A nanobody against a PTS subunit IIB from Fannyhessea vaginae

The binder covers a patch of short strands, with neighbouring loops and helices, on the PTS system mannose/fructose/N-acetylgalactosamine-transporter subunit IIB of Fannyhessea vaginae. All structures and outcomes here come from computer modelling, not measurement.

Target: MSINVFRIDDRLIHGQVVTAWMNYADAQQVIVVDDKVAADAFQQTLLKMTTPKNILLKILSVNEAQVELQDEIKLRTIVIVRGPEQANAILFNNKVVNEINIGNMNMRPGKKRILDNLWLNDDEYKAMLDLIKKHIHLEYRTLPNDVPHDVDELLKGYAVN

Starting nanobody: QVQLVESGGGLVQAGGSLRLSCAASGIIFKLRAMAWYRQDPGKQRALVARIGVSGSTYYDDSVKGRFTISRDNAKNTVHLQMNSLKPEDTAVYYCNAPGLGRGGQYWGQGTQVTVSS

Computed backbone of the complex, before any changes:
Amino acid sequence: MSINVFRIDDRLIHGQVVTAWMNYADAQQVIVVDDKVAADAFQQTLLKMTTPKNILLKILSVNEAQVELQDEIKLRTIVIVRGPEQANAILFNNKVVNEINIGNMNMRPGKKRILDNLWLNDDEYKAMLDLIKKHIHLEYRTLPNDVPHDVDELLKGYAVN
Amino acid sequence: QVQLVESGGGLVQAGGSLRLSCAASGIIFKLRAMAWYRQDPGKQRALVARIGVSGSTYYDDSVKGRFTISRDNAKNTVHLQMNSLKPEDTAVYYCNAPGLGRGGQYWGQGTQVTVSS
């Protein structure tokens, strides 16, 4: 049993998109890693309500995930983080994750558009390069049956400010 | 049932060439990135080359310019052309499908490449 999907989505658990990934992964568990949600019982309750009842939801801070993801994961698991900086922090001693799905990184002031739902600032770009240096393939697609974009190809158009 | 089957390994003199092949079944091959890893004794598997769905490639620095990864979506195969082989290229080479899917990553059984002086 292992991490079957490692996904970046700045909405964390959002509608039927995450359900499609749960079905694709035959998931038993979703691990959401987000420091704000881990410290906010109201947001934890909202995530629980939006998670299918047959799926175990675990909500971790980045520090907790750094510890827990070192151990063998016995359940078929999806890990969801908001961005590439959190992925880097979690995967600091990575031996098993060799692909990350980028599902959504919303527009914010100061970001540059790569695709409609893929916007980066310089720090996120650098974090993606660090993930690639960890030998992790980055792919972009919203749904499991979409044709993926190779993110390292998409990053060739990015210009640091 | 996913299967990745490597072939093309063997013994070759330094400076020679080999072409590794990996036949994939049980996956939607055209939607998957594919990779070659190597394993030296007592070490973890290390990435040699990766090819994305769009044909974008990544190579470890030690093999750039000497190795070429390619894919044939019609035949569900990925290849590693290994030129200018050196004794330090000696290892077991593994085909890999990176980990989006049931059970995560998929691995072949490996093929031995031995490069003699």
């Amino acid at each position: 049993m292992s991490i079957n999907v490692f996904r970046i989505d700045d909405r964390l658990i959002h509608g039927q998109v995450v359900t499609a990934w749960m079905n694709y992964a035959d998931a038993q568990q979703v691990i959401v890693v987000d420091d704000k949600v881990a410290a906010d019982a109201f947001q934890q309750t909202l995530l629980k309500m939006t998670t299918p009842k047959n799926i175990l939801l675990k909500i971790l801070s980045v520090n907790e995930a750094q510890v827990e993801l070192q151990d063998e994961i016995k359940l078929r698991t999806i890990v969801i983080v908001r961005g590439p900086e959190q992925a880097n922090a979690i995967l600091f001693n990575n031996k098993v994750v060799n692909e990350i799905n980028i599902g959504n990184m919303n527009m914010r002031p100061g970001k540059k558009r790569i695709l409609d739902n893929l916007w980066l600032n310089d720090d996120e770009y650098k974090a993606m390069l660090d993930l690639i240096k960890k030998h992790i393939h980055l792919e972009y697609r919203t749904l499991p049956n979409d044709v993926p974009h190779d993110v390292d190809e998409l990053l060739k158009g990015y210009a640091v400010n | 049932q996913v299967q990745l089957v490597e072939s093309g390994g063997g013994l070759v003199q330094a400076g020679g060439s080999l072409r590794l092949s990996c036949a994939a079944s049980g996956i939607i091959f055209k939607l998957r990135a594919m990779a070659w890893y190597r394993q030296d004794p007592g070490k973890q598997r290390a990435l040699v080359a990766r090819i994305g769905v769009s044909g974008s490639t990544y190579y470890d620095d030690s093999v750039k310019g000497r190795f070429t990864i390619s894919r044939d979506n019609a035949k569900n195969t990925v290849h590693l052309q290994m030129n200018s082989l050196k004794p330090e290229d000696t290892a077991v080479y593994y085909c890999n499908a990176p980990g989006l899917g049931r059970g995560g990553q998929y691995w072949g059984q490996g093929t031995q490449v031995t490069v003699s002086s």

Numbering is sequential along each chain, not by an antibody scheme. Every swap is in the binder, and each mutant is compared with the best design so far, called the parent sequence.

1. What does G55Y + G104N do, replacing glycines in CDR2 and CDR3? Prediction: the mutant ranks far lower. The glycines only graze the target's Asp150 and Asn4, respectively, yet without them the model cannot place the binder reliably. Either swap could be responsible.

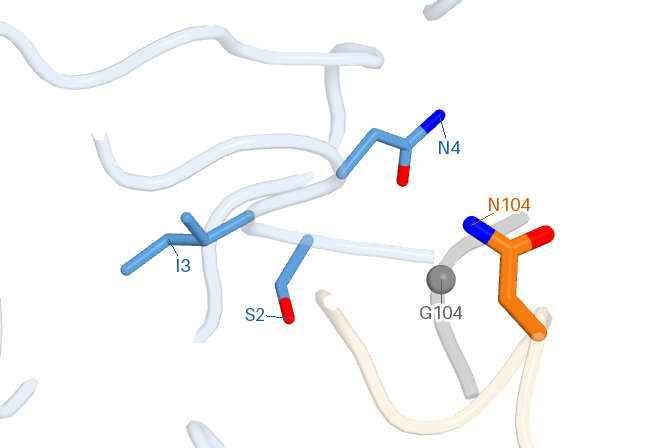
G104N near target Ile3 and Asn4, with the old side chain gray, the new one orange and target residues blue. Throughout, dashed lines are the polar contacts of just the one model drawn; the description keeps to bonds found in a majority of the models.

2. How does R50L + S56D fare in CDR2? Prediction: it ranks lower. In the parent sequence, Arg50 hydrogen-bonds to target His137, and Ser56 to target Asp152. The mutant docks differently, with both new residues against target Met49. Leucine cannot make arginine's bond, and aspartate may be repelled by the original acidic patch.

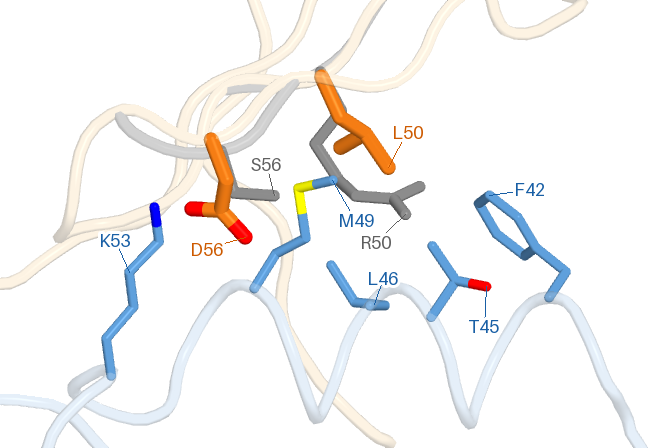
R50L + S56D by target Met49 and Lys53, with the old binder laid onto the new pose.

3. What about L31P in CDR1? Prediction: a lower rank. Leu31 rests on the target's Val147 and Pro148, which proline hardly reaches. Binder Arg50 also loses its bond to target His137, suggesting that the shorter, rigid residue disturbs more than its own contact.

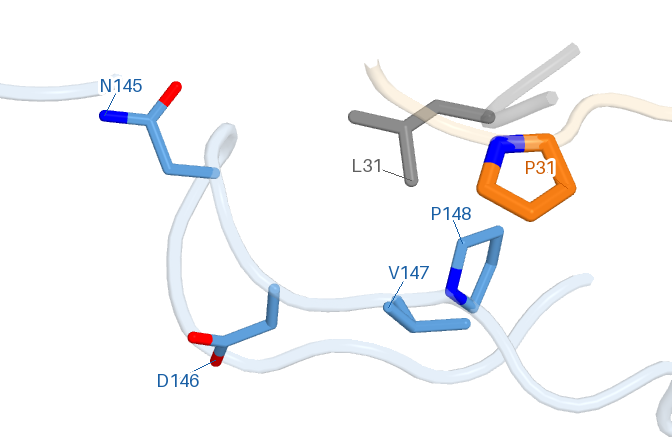
L31P beside target Val147 and Pro148.

4. What follows from S56W + G99P, in CDR2 and CDR3? Prediction: the rank drops far, with no dependable pose. Tryptophan puts bulk where serine bonds to target Asp152. Proline restricts the backbone that bonds to target Asn98 and removes its amide hydrogen. Either could spoil the fit.

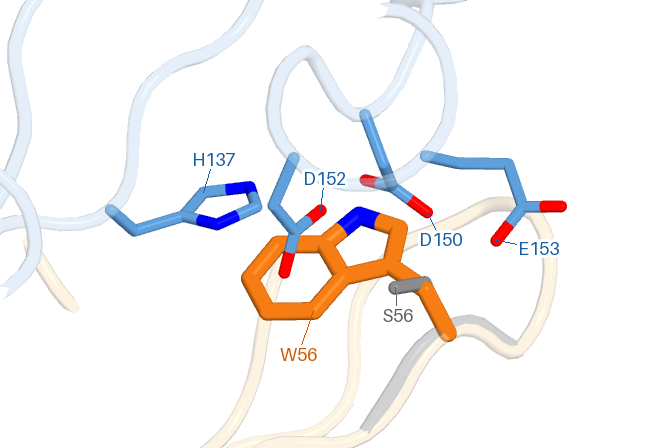
S56W near target Asp150 and Asp152, with the mutant laid onto the earlier pose.

5. And G104T alone, in CDR3? Prediction: far lower, with no reliable placement. Gly104 merely brushes target Asn4, so contacts do not explain this. The loop may need glycine's flexibility or small size, which would also fit the first mutant.

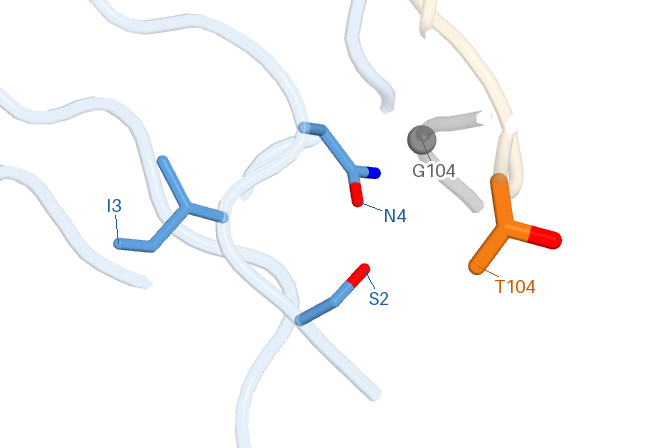
G104T near target Ser2, Ile3 and Asn4.

6. Where does L31F + G52A, in CDR1 and CDR2, land? Prediction: it ranks lower. Phe31 keeps leucine's contacts, and Ala52 now presses on target Asp150. Binder Ser56 and Tyr58 change their contacts, while Arg50 loses its bond to target His137. The added bulk may nudge CDR2 out of position.

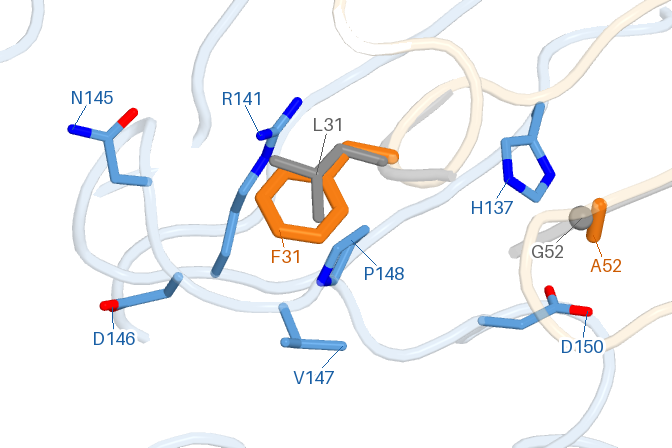
L31F + G52A with target His137, Val147, Pro148 and Asp150.

7. What happens with G103Y in CDR3? Prediction: the mutant ranks higher and becomes the parent sequence. Glycine scarcely meets target Asn4, whereas tyrosine lies against both Asn4 and Arg76. A flat ring with a polar tip plausibly suits this polar edge, covering surface that glycine leaves open.

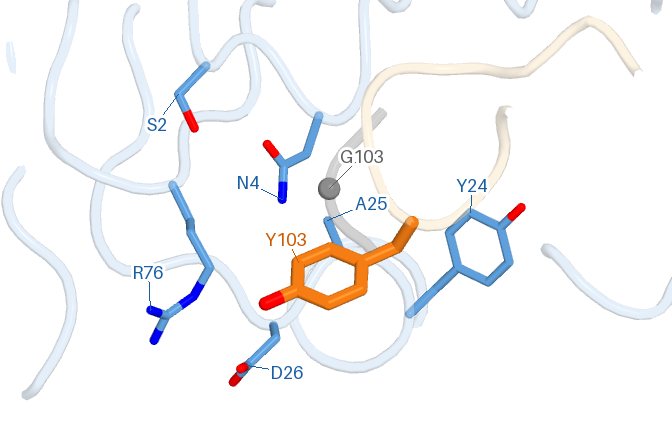
G103Y beside target Asn4 and Arg76.

8. How does L100R in CDR3 compare? Prediction: it ranks far lower. Leu100 nestles among the target's Val5, Trp21, Glu99, Ile100, Asn101 and Glu139, with a backbone bond to Val5. Arginine rests only on target Asn4. Despite the nearby glutamates, a long charged chain apparently fits this partly hydrophobic site poorly.

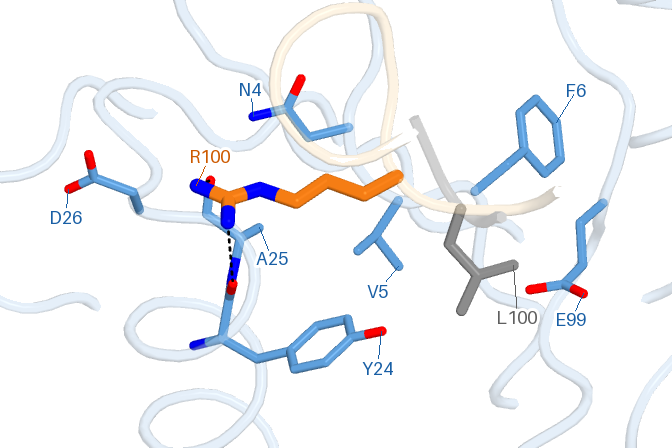
L100R with target Asn4, Val5 and Glu99.

9. What comes of R50T + Y103R, in CDR2 and CDR3? Prediction: a far lower rank and no trustworthy pose. Threonine is probably too short to reach target His137, and Arg103 would bring positive charge toward target Arg76, where tyrosine packs. The two effects cannot be separated.

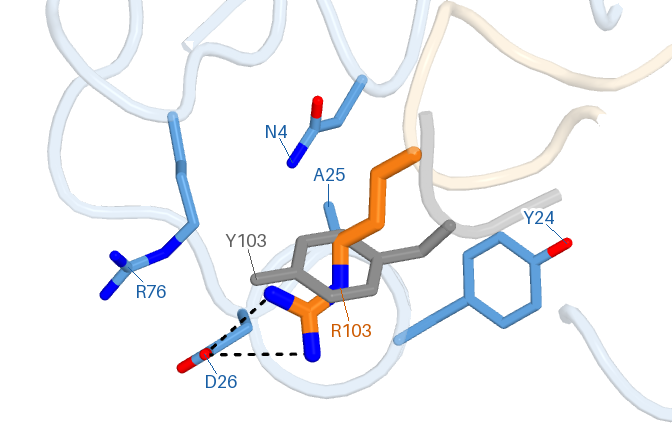
Y103R near target Asn4 and Arg76.

10. What is the effect of L100I + Q105R, both in CDR3? Prediction: the mutant falls far lower. Ile100 leaves leucine's site for target Tyr24, and Arg105 gives up glutamine's bond to target Asn98, only skimming Asn4. Isoleucine's branching near the backbone may hinder the fit, though the lost bond could matter as much.

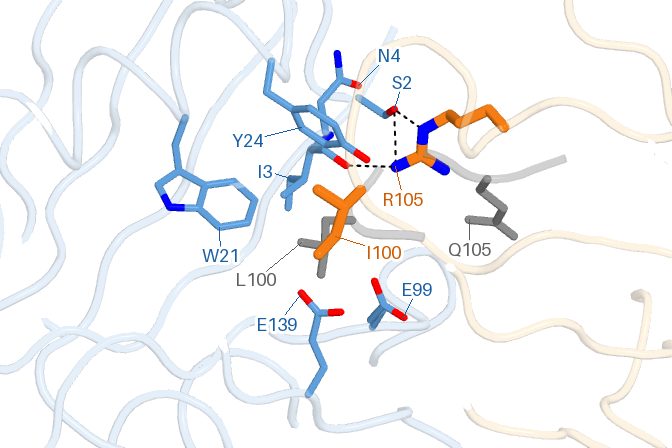
L100I + Q105R with target Asn4, Trp21 and Tyr24.

11. What does Y58S do in CDR2? Prediction: it ranks far lower. Tyrosine leans on the target's Ile132 and His135, while serine makes no lasting contact. Framework Tyr37 of the binder also loses its bond to target Asn98. Position 58 seems to need enough bulk to cover Ile132.

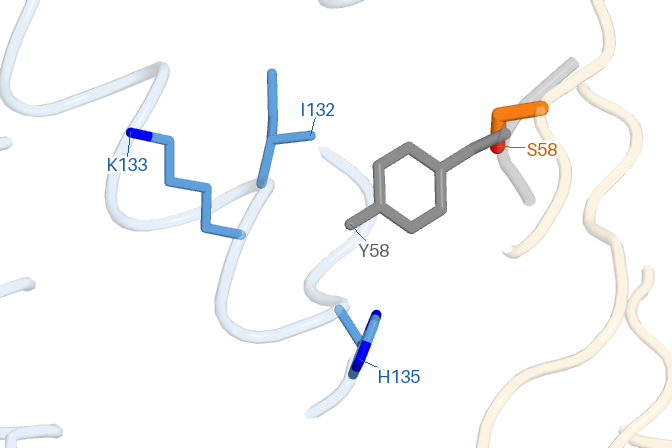
Y58S beside target Ile132 and His135.

12. How about L31I + G101V, in CDR1 and CDR3? Prediction: far lower than the parent sequence. Isoleucine keeps leucine's contact with target Val147, and valine, like glycine, only grazes the target's N-terminal end. Yet binder Leu100 stops packing against target Val5, and Arg50 loses its bond to target His137. Valine may distort CDR3, but it is not tested alone.

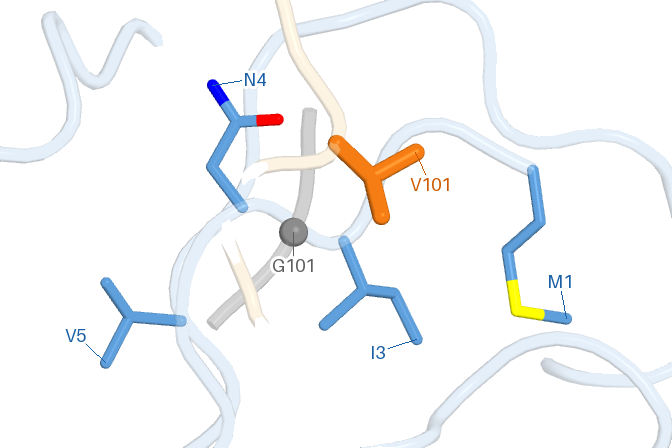
G101V near target Met1, Asn4 and Val5.

13. Where does R50V + G101D, in CDR2 and CDR3, place the design? Prediction: it ranks far lower. The binder moves to another pose, where Val50 meets target Phe92 instead of His137. Asp101, replacing a glycine that brushes target Ile3 and Asn4, bonds to target Gln86 but sits near the like charge of target Asp35.

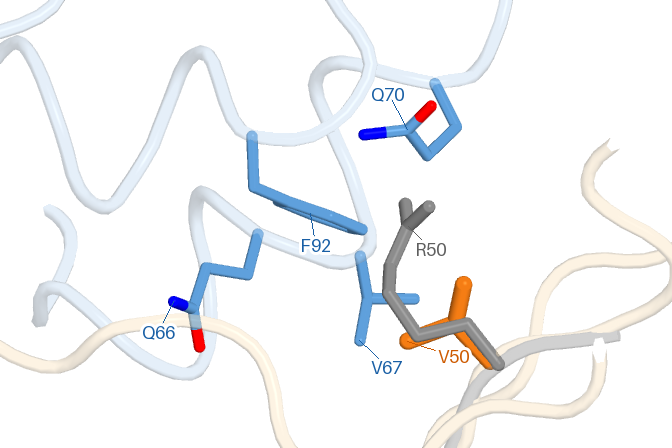
R50V by target Phe92, with the old binder laid onto the new pose.

14. What results from L31I + Y58H, in CDR1 and CDR2? Prediction: the rank is lower. Ile31 still touches target Val147, and His58 keeps contact with target Ile132 while bonding to His135. Binder Tyr103 slips off target Arg76. The contacts explain little, though histidine may be too polar a partner for Ile132.

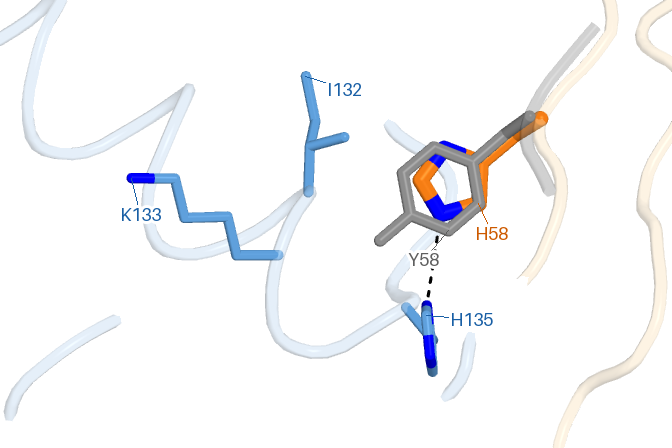
Y58H beside target Ile132 and His135.

15. And Y58L + L100H, in CDR2 and CDR3? Prediction: this mutant ranks higher, and both swaps join the parent sequence. Leu58 keeps target Ile132 but releases His135. His100 occupies much of leucine's site, giving up target Trp21 and Glu139 but adding Asn4 and a hydrogen bond to the backbone of Phe6. Binder Gly99 gains a backbone-to-backbone bond with target Asn98, although Tyr103 leaves target Arg76. A compact ring that both packs and bonds may suit this site, but neither swap can be credited alone.

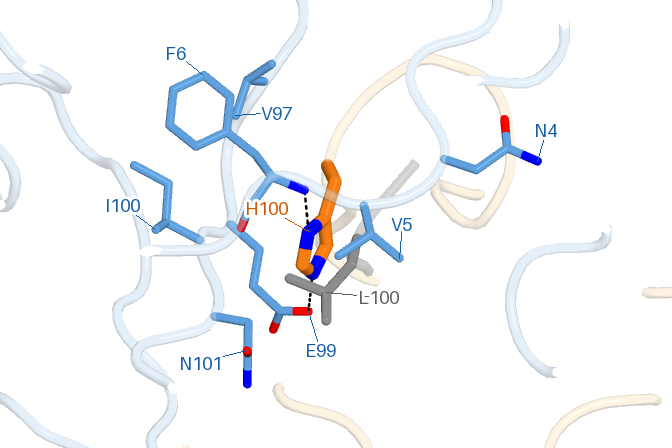
L100H with target Asn4, Val5, Phe6, Glu99 and Asn101.

16. What does A33F bring to CDR1? Prediction: a far lower rank. Alanine sits against target His137, and phenylalanine reaches Asn98 and Glu99 as well. But the pose shifts, pulling binder Gln44, Leu58 and Pro98 off the target's Lys95, Ile132 and Asn98, respectively. The ring probably acts as a wedge.

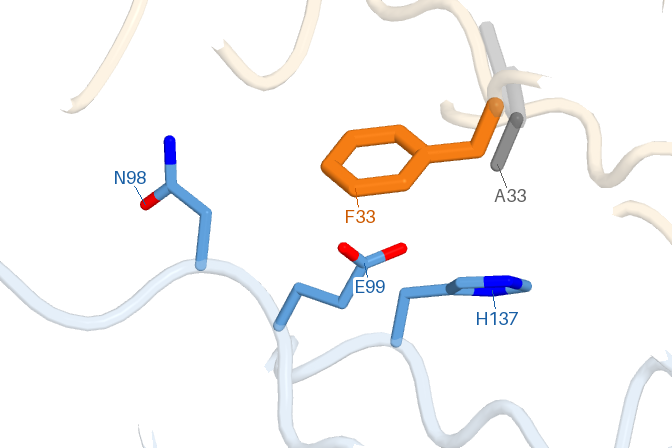
A33F against target Asn98, Glu99 and His137.

17. How does R50N + G52A fare in CDR2? Prediction: it ranks far lower, with no dependable pose. Arg50 bonds to target His137 and the backbone of His135, a reach asparagine probably lacks. Alanine may also crowd the spot where Gly52 skims target Asp150.

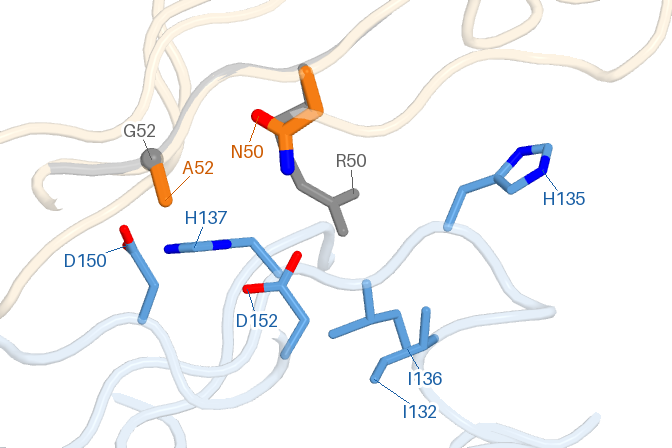
R50N + G52A near target His135, His137 and Asp150, with the mutant laid onto the earlier pose.

The best design carries Y58L + L100H + G103Y. It ranks far higher than the start, and its predicted interface is confident.

Final nanobody: QVQLVESGGGLVQAGGSLRLSCAASGIIFKLRAMAWYRQDPGKQRALVARIGVSGSTLYDDSVKGRFTISRDNAKNTVHLQMNSLKPEDTAVYYCNAPGHGRYGQYWGQGTQVTVSS

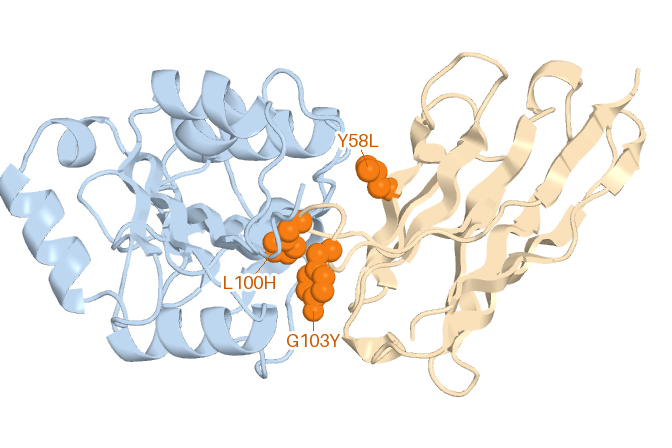
The final complex, with the target pale blue, the binder pale orange and side chains that differ from the start as orange spheres.

So what does this target want? The predictions favor hydrogen bonds to its Asn98 from binder Tyr37, Asn96, Gln105 and the Gly99 backbone, and to its Asp150 from Ser54 and the Val53 backbone. Along the target's strands, they favor a side chain at binder position 100 that fits snugly, as leucine and histidine do, with tyrosine at 103 covering target Asn4. Binder position 58 seems to need hydrophobic bulk against target Ile132. Beside target His137, they favor a small residue at binder position 33 and the long reach of Arg50, although Arg50 is only ever replaced alongside another swap.

The predictions argue against proline at binder position 31, a large ring at 33, serine at 58, arginine at 100 and replacing Gly104. Swaps at the binder's Gly52, Gly55, Ser56, Gly99 and Gly101 also accompany lower ranks, but only in pairs, so that warning is less certain.